Designing a minibinder against a surface-adhesin protein E-like domain

The target is a surface-adhesin protein E-like domain-containing protein from Nitrosomonadaceae.

Target sequence: MYRIILMALLTGISSHSMAELVEIGSDKSITIYADPATIQRIGSKVIMSEMGDFKSTNATGGKSFLSMRKQQEYECKDKQMRTLRINLYSGNMGRGELVHTDHQSRNWEPVSPGSYGDFLWRTACKKP

Starting binder: MAKYSMELEDGWKLVVTLSDKDENGRYKKAKASVYDANNVLQKEEEVPIMDFTGYQWIVASYKNKDGKEKSAGILVAPGDDSPDEVQ

Every structure and every effect on binding described here is a computed prediction, presumably a reasonable guess, and none has been measured.

What does the mutation A72V do to a binder loop residue that only grazes the target's S56 and T57? The design ranks worse, so the starting binder remains the template, the best design so far. Valine makes the same faint contacts, while binder L75 loses touch with target N58. The branched side chain may disturb the loop without offering anything in return.

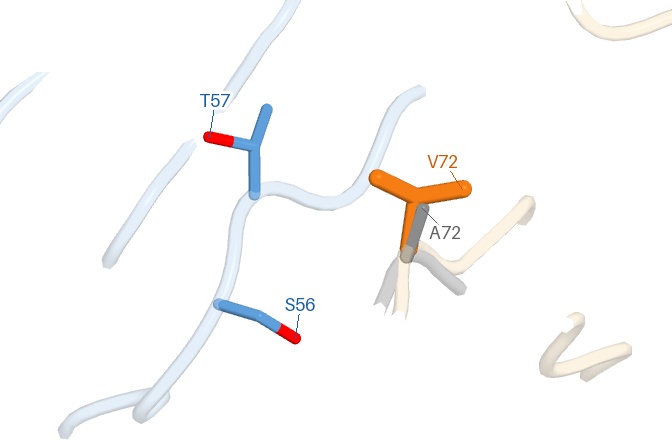
A72V beside target S56 and T57, with the old side chain in gray, the new one in orange and target residues in blue. Dashes in these pictures mark polar contacts in a single prediction; the text goes by what most predictions agree on, which may be fewer bonds.

Binder S71 hydrogen-bonds to target S56, and nearby I74, on a strand, only brushes target N58 and A59. How do S71F and I74S fare together? The pair is predicted to bind far more weakly and is dropped. F71 lies against target K28 and bonds to S56 through its backbone, S74 stays marginal, and binder L75 again leaves N58. Either a bulky ring in the loop or a less hydrophobic strand could be responsible.

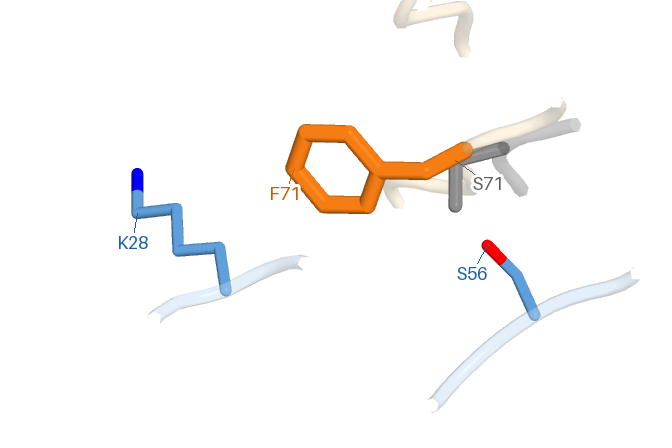
S71F with target K28 and S56.

Does D84Y matter, given that binder D84 sits on a strand with no lasting hold on the target? It does: the design is inferior by the score and is set aside. Tyrosine finds no steady partner either, and binder T53 no longer rests against target K70. The contacts offer no clear explanation.

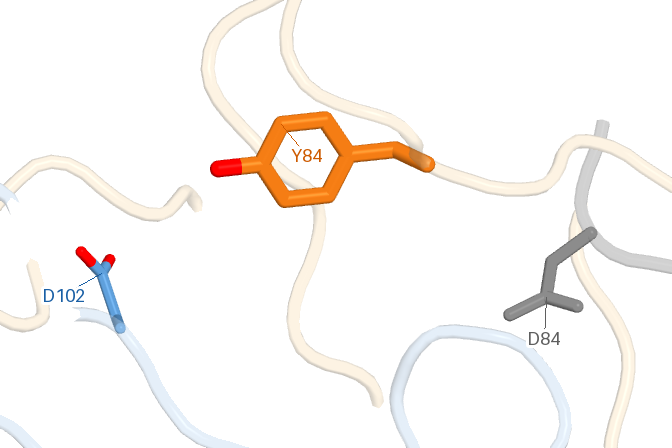
D84Y near target D102, with the old binder laid onto the new pose.

Binder F52, on a strand, nestles against the target's hydrophobic I30, F54 and M68. What happens with F52M? The design ranks better and becomes the template. Methionine keeps F54 and M68 but gives up I30, and the side-chain contacts of binder T53 with target K70 and binder L75 with target N58 loosen. Since contacts are lost, the gain may lie in fit, with a flexible chain settling into this patch more easily than a rigid ring.

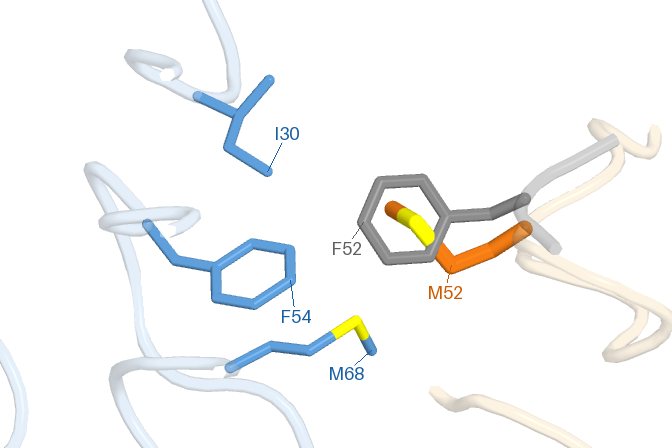
F52M with target I30, F54 and M68.

What about M6Q, which puts a polar side chain of similar length where the binder's first strand leans on target T57, N58 and A59? Predicted binding is weaker, and M6 stays. Glutamine keeps those neighbors and even hydrogen-bonds to T57, including its backbone. These bonds perhaps fail to repay the cost of taking an amide out of water.

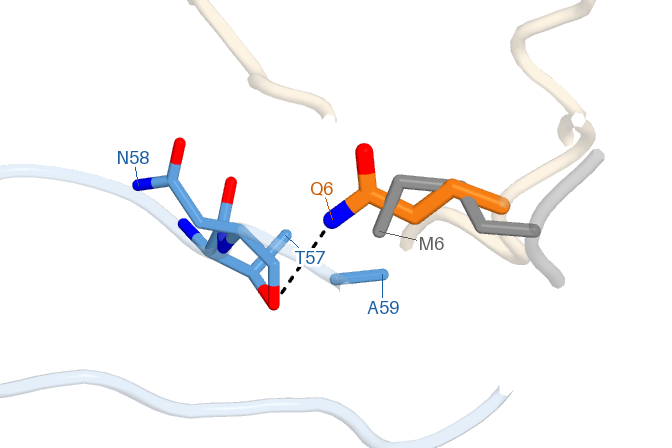
M6Q with target T57, N58 and A59.

In the template, binder S71 only skims target S56 and T57, while G73 pairs backbone to backbone with target T57 and A59. What follows from S71H with G73K? The design ranks far worse and is discarded. The model cannot place the binder reliably, so there are no new contacts to interpret. Larger side chains may crowd the strand pairing, though neither mutation can be singled out.

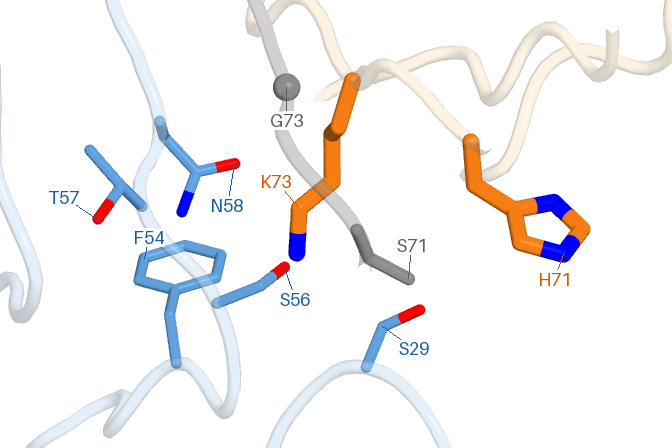
G73K and S71H with target S29, F54, S56, T57 and N58.

The next round combines G73S with L75F. Binder L75 shares a strand with G73, bonds through its backbone to target A59 and T60, and rests on target F65. How does this pair compare? It ranks about level with the template, which is kept. The backbone bonds survive, S73 adds a hydrogen bond to target N58, and F75 also reaches target F54 and N58. Elsewhere, binder M52 leaves F54, and binder Y55 and W57 lose their bonds to target H100 and N58, respectively. Gains and losses seem to cancel.

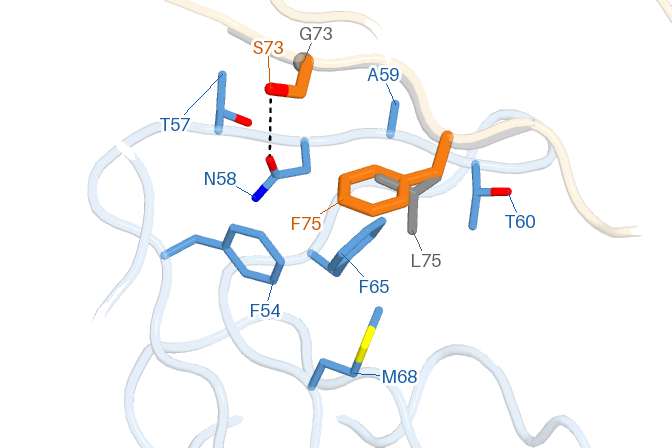
L75F and G73S with target F54, T57, N58, A59, T60, F65 and M68.

And what of S71I with G73N, again replacing the lightly engaged serine and the strand-pairing glycine? This design is far inferior by the score and goes no further. I71 touches target K28, S29 and S56 and bonds to the T57 backbone, while N73 keeps the pairing and hydrogen-bonds to target S56 and N58. Binder Y55 gains target I86, but M52 loses target F54 and M68, and T53 loses its bond to target K70. The extra bulk may shift the binder away from more valuable contacts.

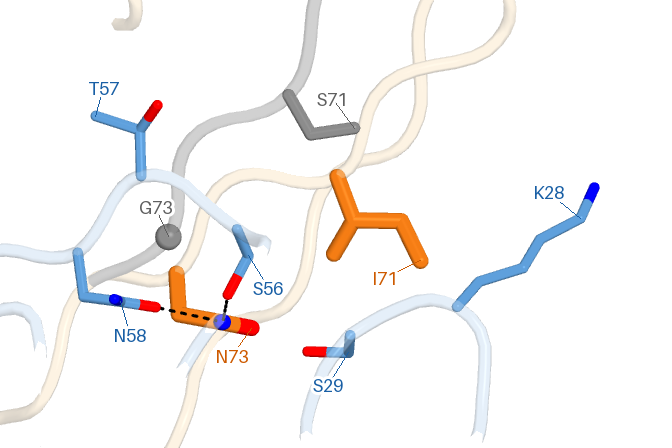
G73N and S71I with target K28, S29, S56, T57 and N58.

Binder I74 hardly meets target N58 and A59, so what does I74G do alone? The model predicts much weaker binding, and isoleucine stays. G74 makes a backbone hydrogen bond to N58, and binder T53 and W57 pick up target K70 and I30, respectively, while M6 loses N58. Isoleucine favors strands and glycine loosens them, so I74 probably supports the binder's own structure. That would also fit the earlier round containing I74S.

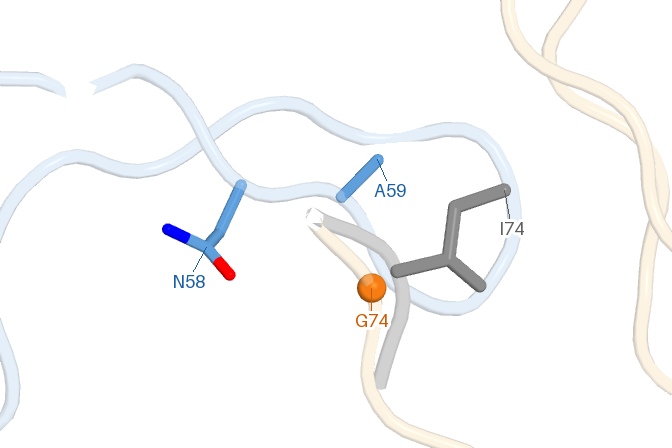
I74G with target N58 and A59.

How does the binder respond to M6I, at the methionine lying along target T57, N58 and A59, combined with P78N, at a loop proline with no stable target contact? It ranks worse, and neither mutation is kept. I6 touches only A59, while N78 hydrogen-bonds to target R106 and E109. Binder M52 gains a backbone bond to target K70, and T53 trades target K70, T83 and I86 for M81 and R82. Isoleucine's shorter reach or a shifted pose could explain the decline.

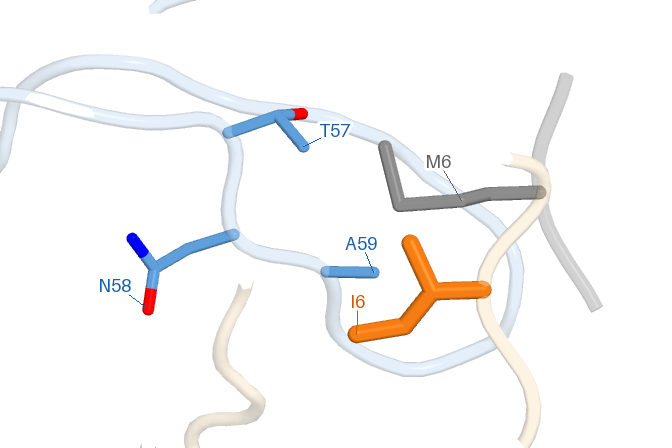
M6I with target T57, N58 and A59.

Binder Y55, on a strand, hydrogen-bonds to target H100 and D102, and L75 holds target A59, T60 and F65. What comes of Y55M with L75I? The result ranks far below the template and is dropped. M55 settles against target M68 and I86 but has no hydroxyl to make the old bonds. I75 keeps leucine's contacts and adds target F54, while binder T53 stops leaning on target R106. The lost tyrosine bonds are a plausible cause, though this round does not isolate them.

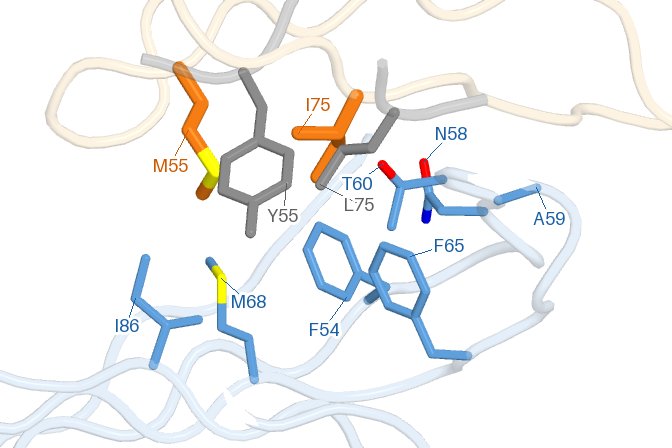
L75I and Y55M with target F54, N58, A59, T60, F65, M68 and I86.

The binder's loop residue T53 hydrogen-bonds to target K70, touches T83, I86 and R106, and bonds to R106 through its backbone. What if T53S is paired with A72P, at the alanine that grazes target S56 and T57? The design is predicted to bind more tightly, and both mutations enter the template. S53 keeps the hydrogen bonds and adds another to T83, while P72 remains peripheral. Binder Y55 gains target I86, W57 regains target I30, and S71 bonds to the backbone of target K28. Serine may fit its polar site more closely, and proline, unlike valine, may fix the loop in a useful shape, but the credit cannot be divided.

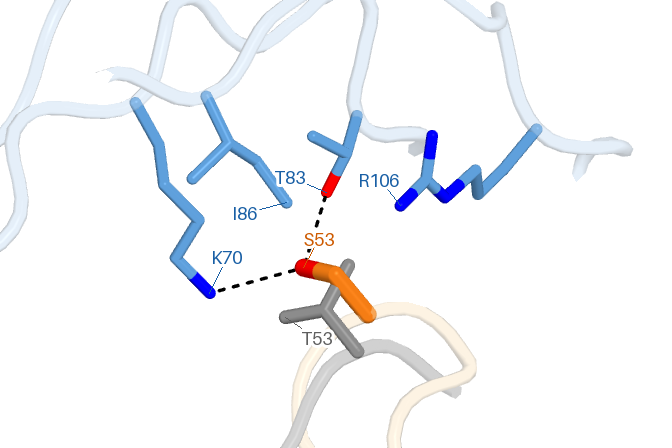
T53S with target K70, T83, I86 and R106.

Binder S71 now bonds to the target's K28 backbone, touches S29 and makes a backbone bond to S56. Does S71T change anything? The ranking is essentially unchanged, so serine stays. Threonine preserves all of this and also rests against K28. A small side chain with a hydroxyl appears sufficient here.

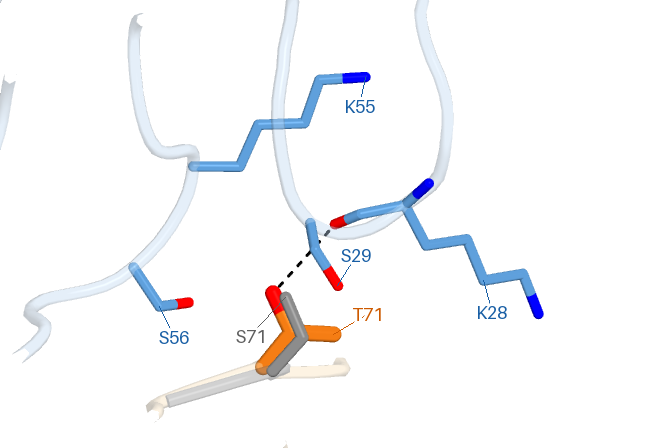
S71T with target K28, S29, K55 and S56.

What is the effect of S61K, at a binder strand position that hydrogen-bonds to target K28? Predicted binding is about the same, and the template stands. Lysine loses the bond and only brushes target S29. The bond was presumably worth little, and a flexible lysine can turn away from the like charge of K28.

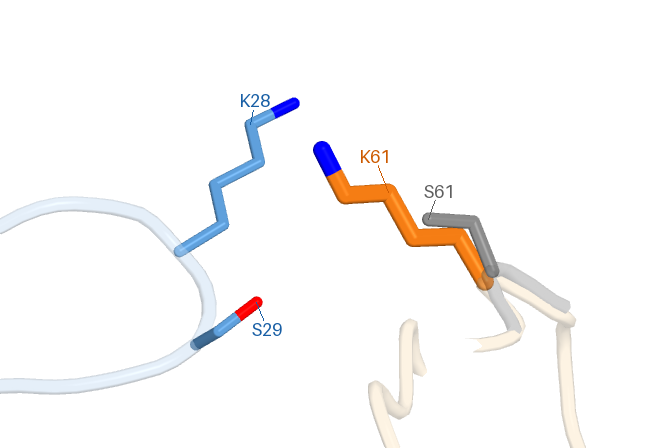
S61K with target K28 and S29.

Binder S53 bonds to target K70, T83 and R106, while W57, on a strand, covers target S29, I30 and F54 and hydrogen-bonds to N58. How does the reversion S53T do alongside W57Y? The pair is inferior by the score and is not adopted. T53 returns to its earlier contacts, without the bond to T83. Y57 holds F54 and N58 but misses S29 and I30. Binder S71 loses its bond to target K28, and G73 swaps its T57 backbone bond for one to N58. The smaller ring or the restored methyl group could each be to blame.

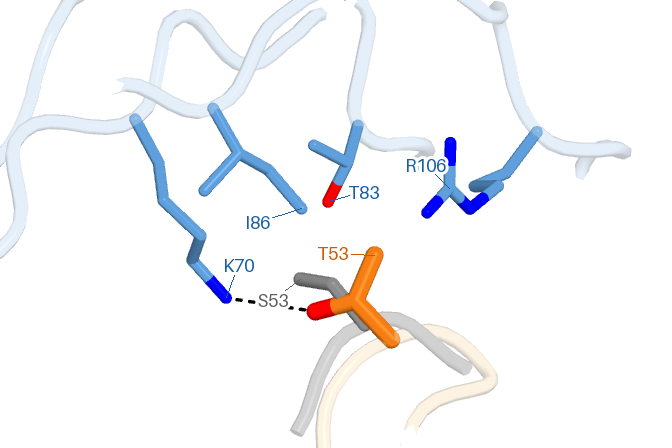
S53T with target K70, T83, I86 and R106.

What happens when S71F, at the serine engaging target K28, S29 and S56, is joined by L75R, at the leucine holding target A59, T60 and F65? The design ranks far worse and is discarded. No dependable binding arrangement emerges. A charged arginine is probably a poor neighbor for F65, and phenylalanine may crowd the loop, but their effects cannot be separated.

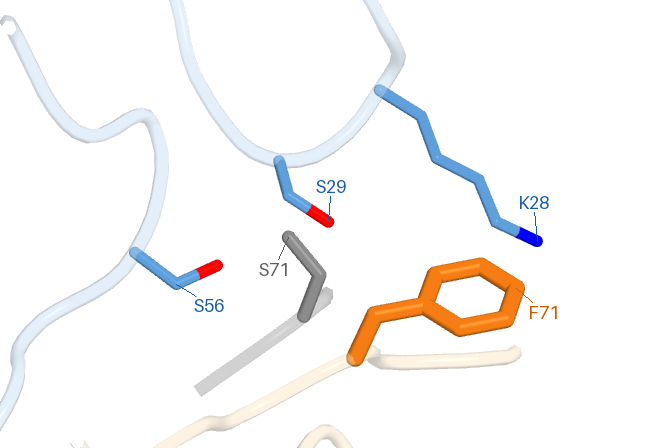
S71F with target K28, S29 and S56.

The best design carries F52M, T53S and A72P. It ranks far better than the starting binder, and its interface is modelled with confidence.

Final binder: MAKYSMELEDGWKLVVTLSDKDENGRYKKAKASVYDANNVLQKEEEVPIMDMSGYQWIVASYKNKDGKEKSPGILVAPGDDSPDEVQ

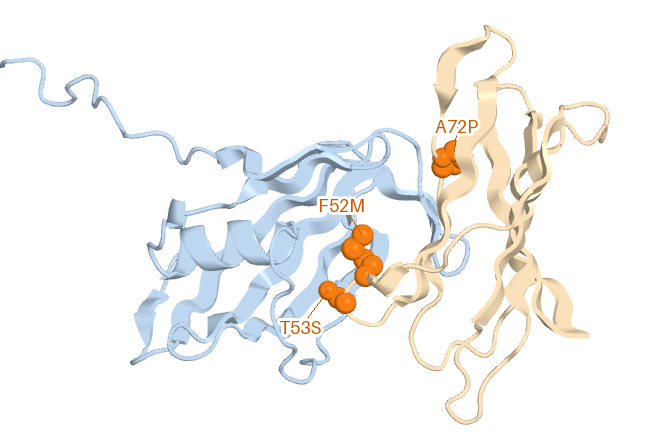
The whole final complex, with the target in pale blue, the binder in pale orange and side chains that differ from the start as orange spheres.

The predictions favor a binder that pairs a strand with target T57, A59 and T60 through binder positions 73 and 75. Position 73 suits glycine or perhaps serine, and 75 suits a hydrophobic side chain against target F65. Isoleucine at 74 appears to support that strand, and methionine at 6 is preferred alongside target T57 to A59. The target's hydrophobic patch favors methionine at binder 52, against F54 and M68, and the best design keeps tryptophan at 57, over I30 and F54. Toward the target's polar residues, the predictions favor serine at 53 for K70, T83 and R106, together with proline at 72, tyrosine at 55 for H100 and D102, and serine or threonine at 71 near K28.

The changes to avoid are glycine at 74, valine at 72, glutamine at 6 and tyrosine at 84. Bulk at 71 or 73, arginine at 75 and loss of the tyrosine at 55 also look unfavorable, though each appears only in combination. Added contacts alone are a poor guide, since several designs that gain them are predicted to bind more weakly.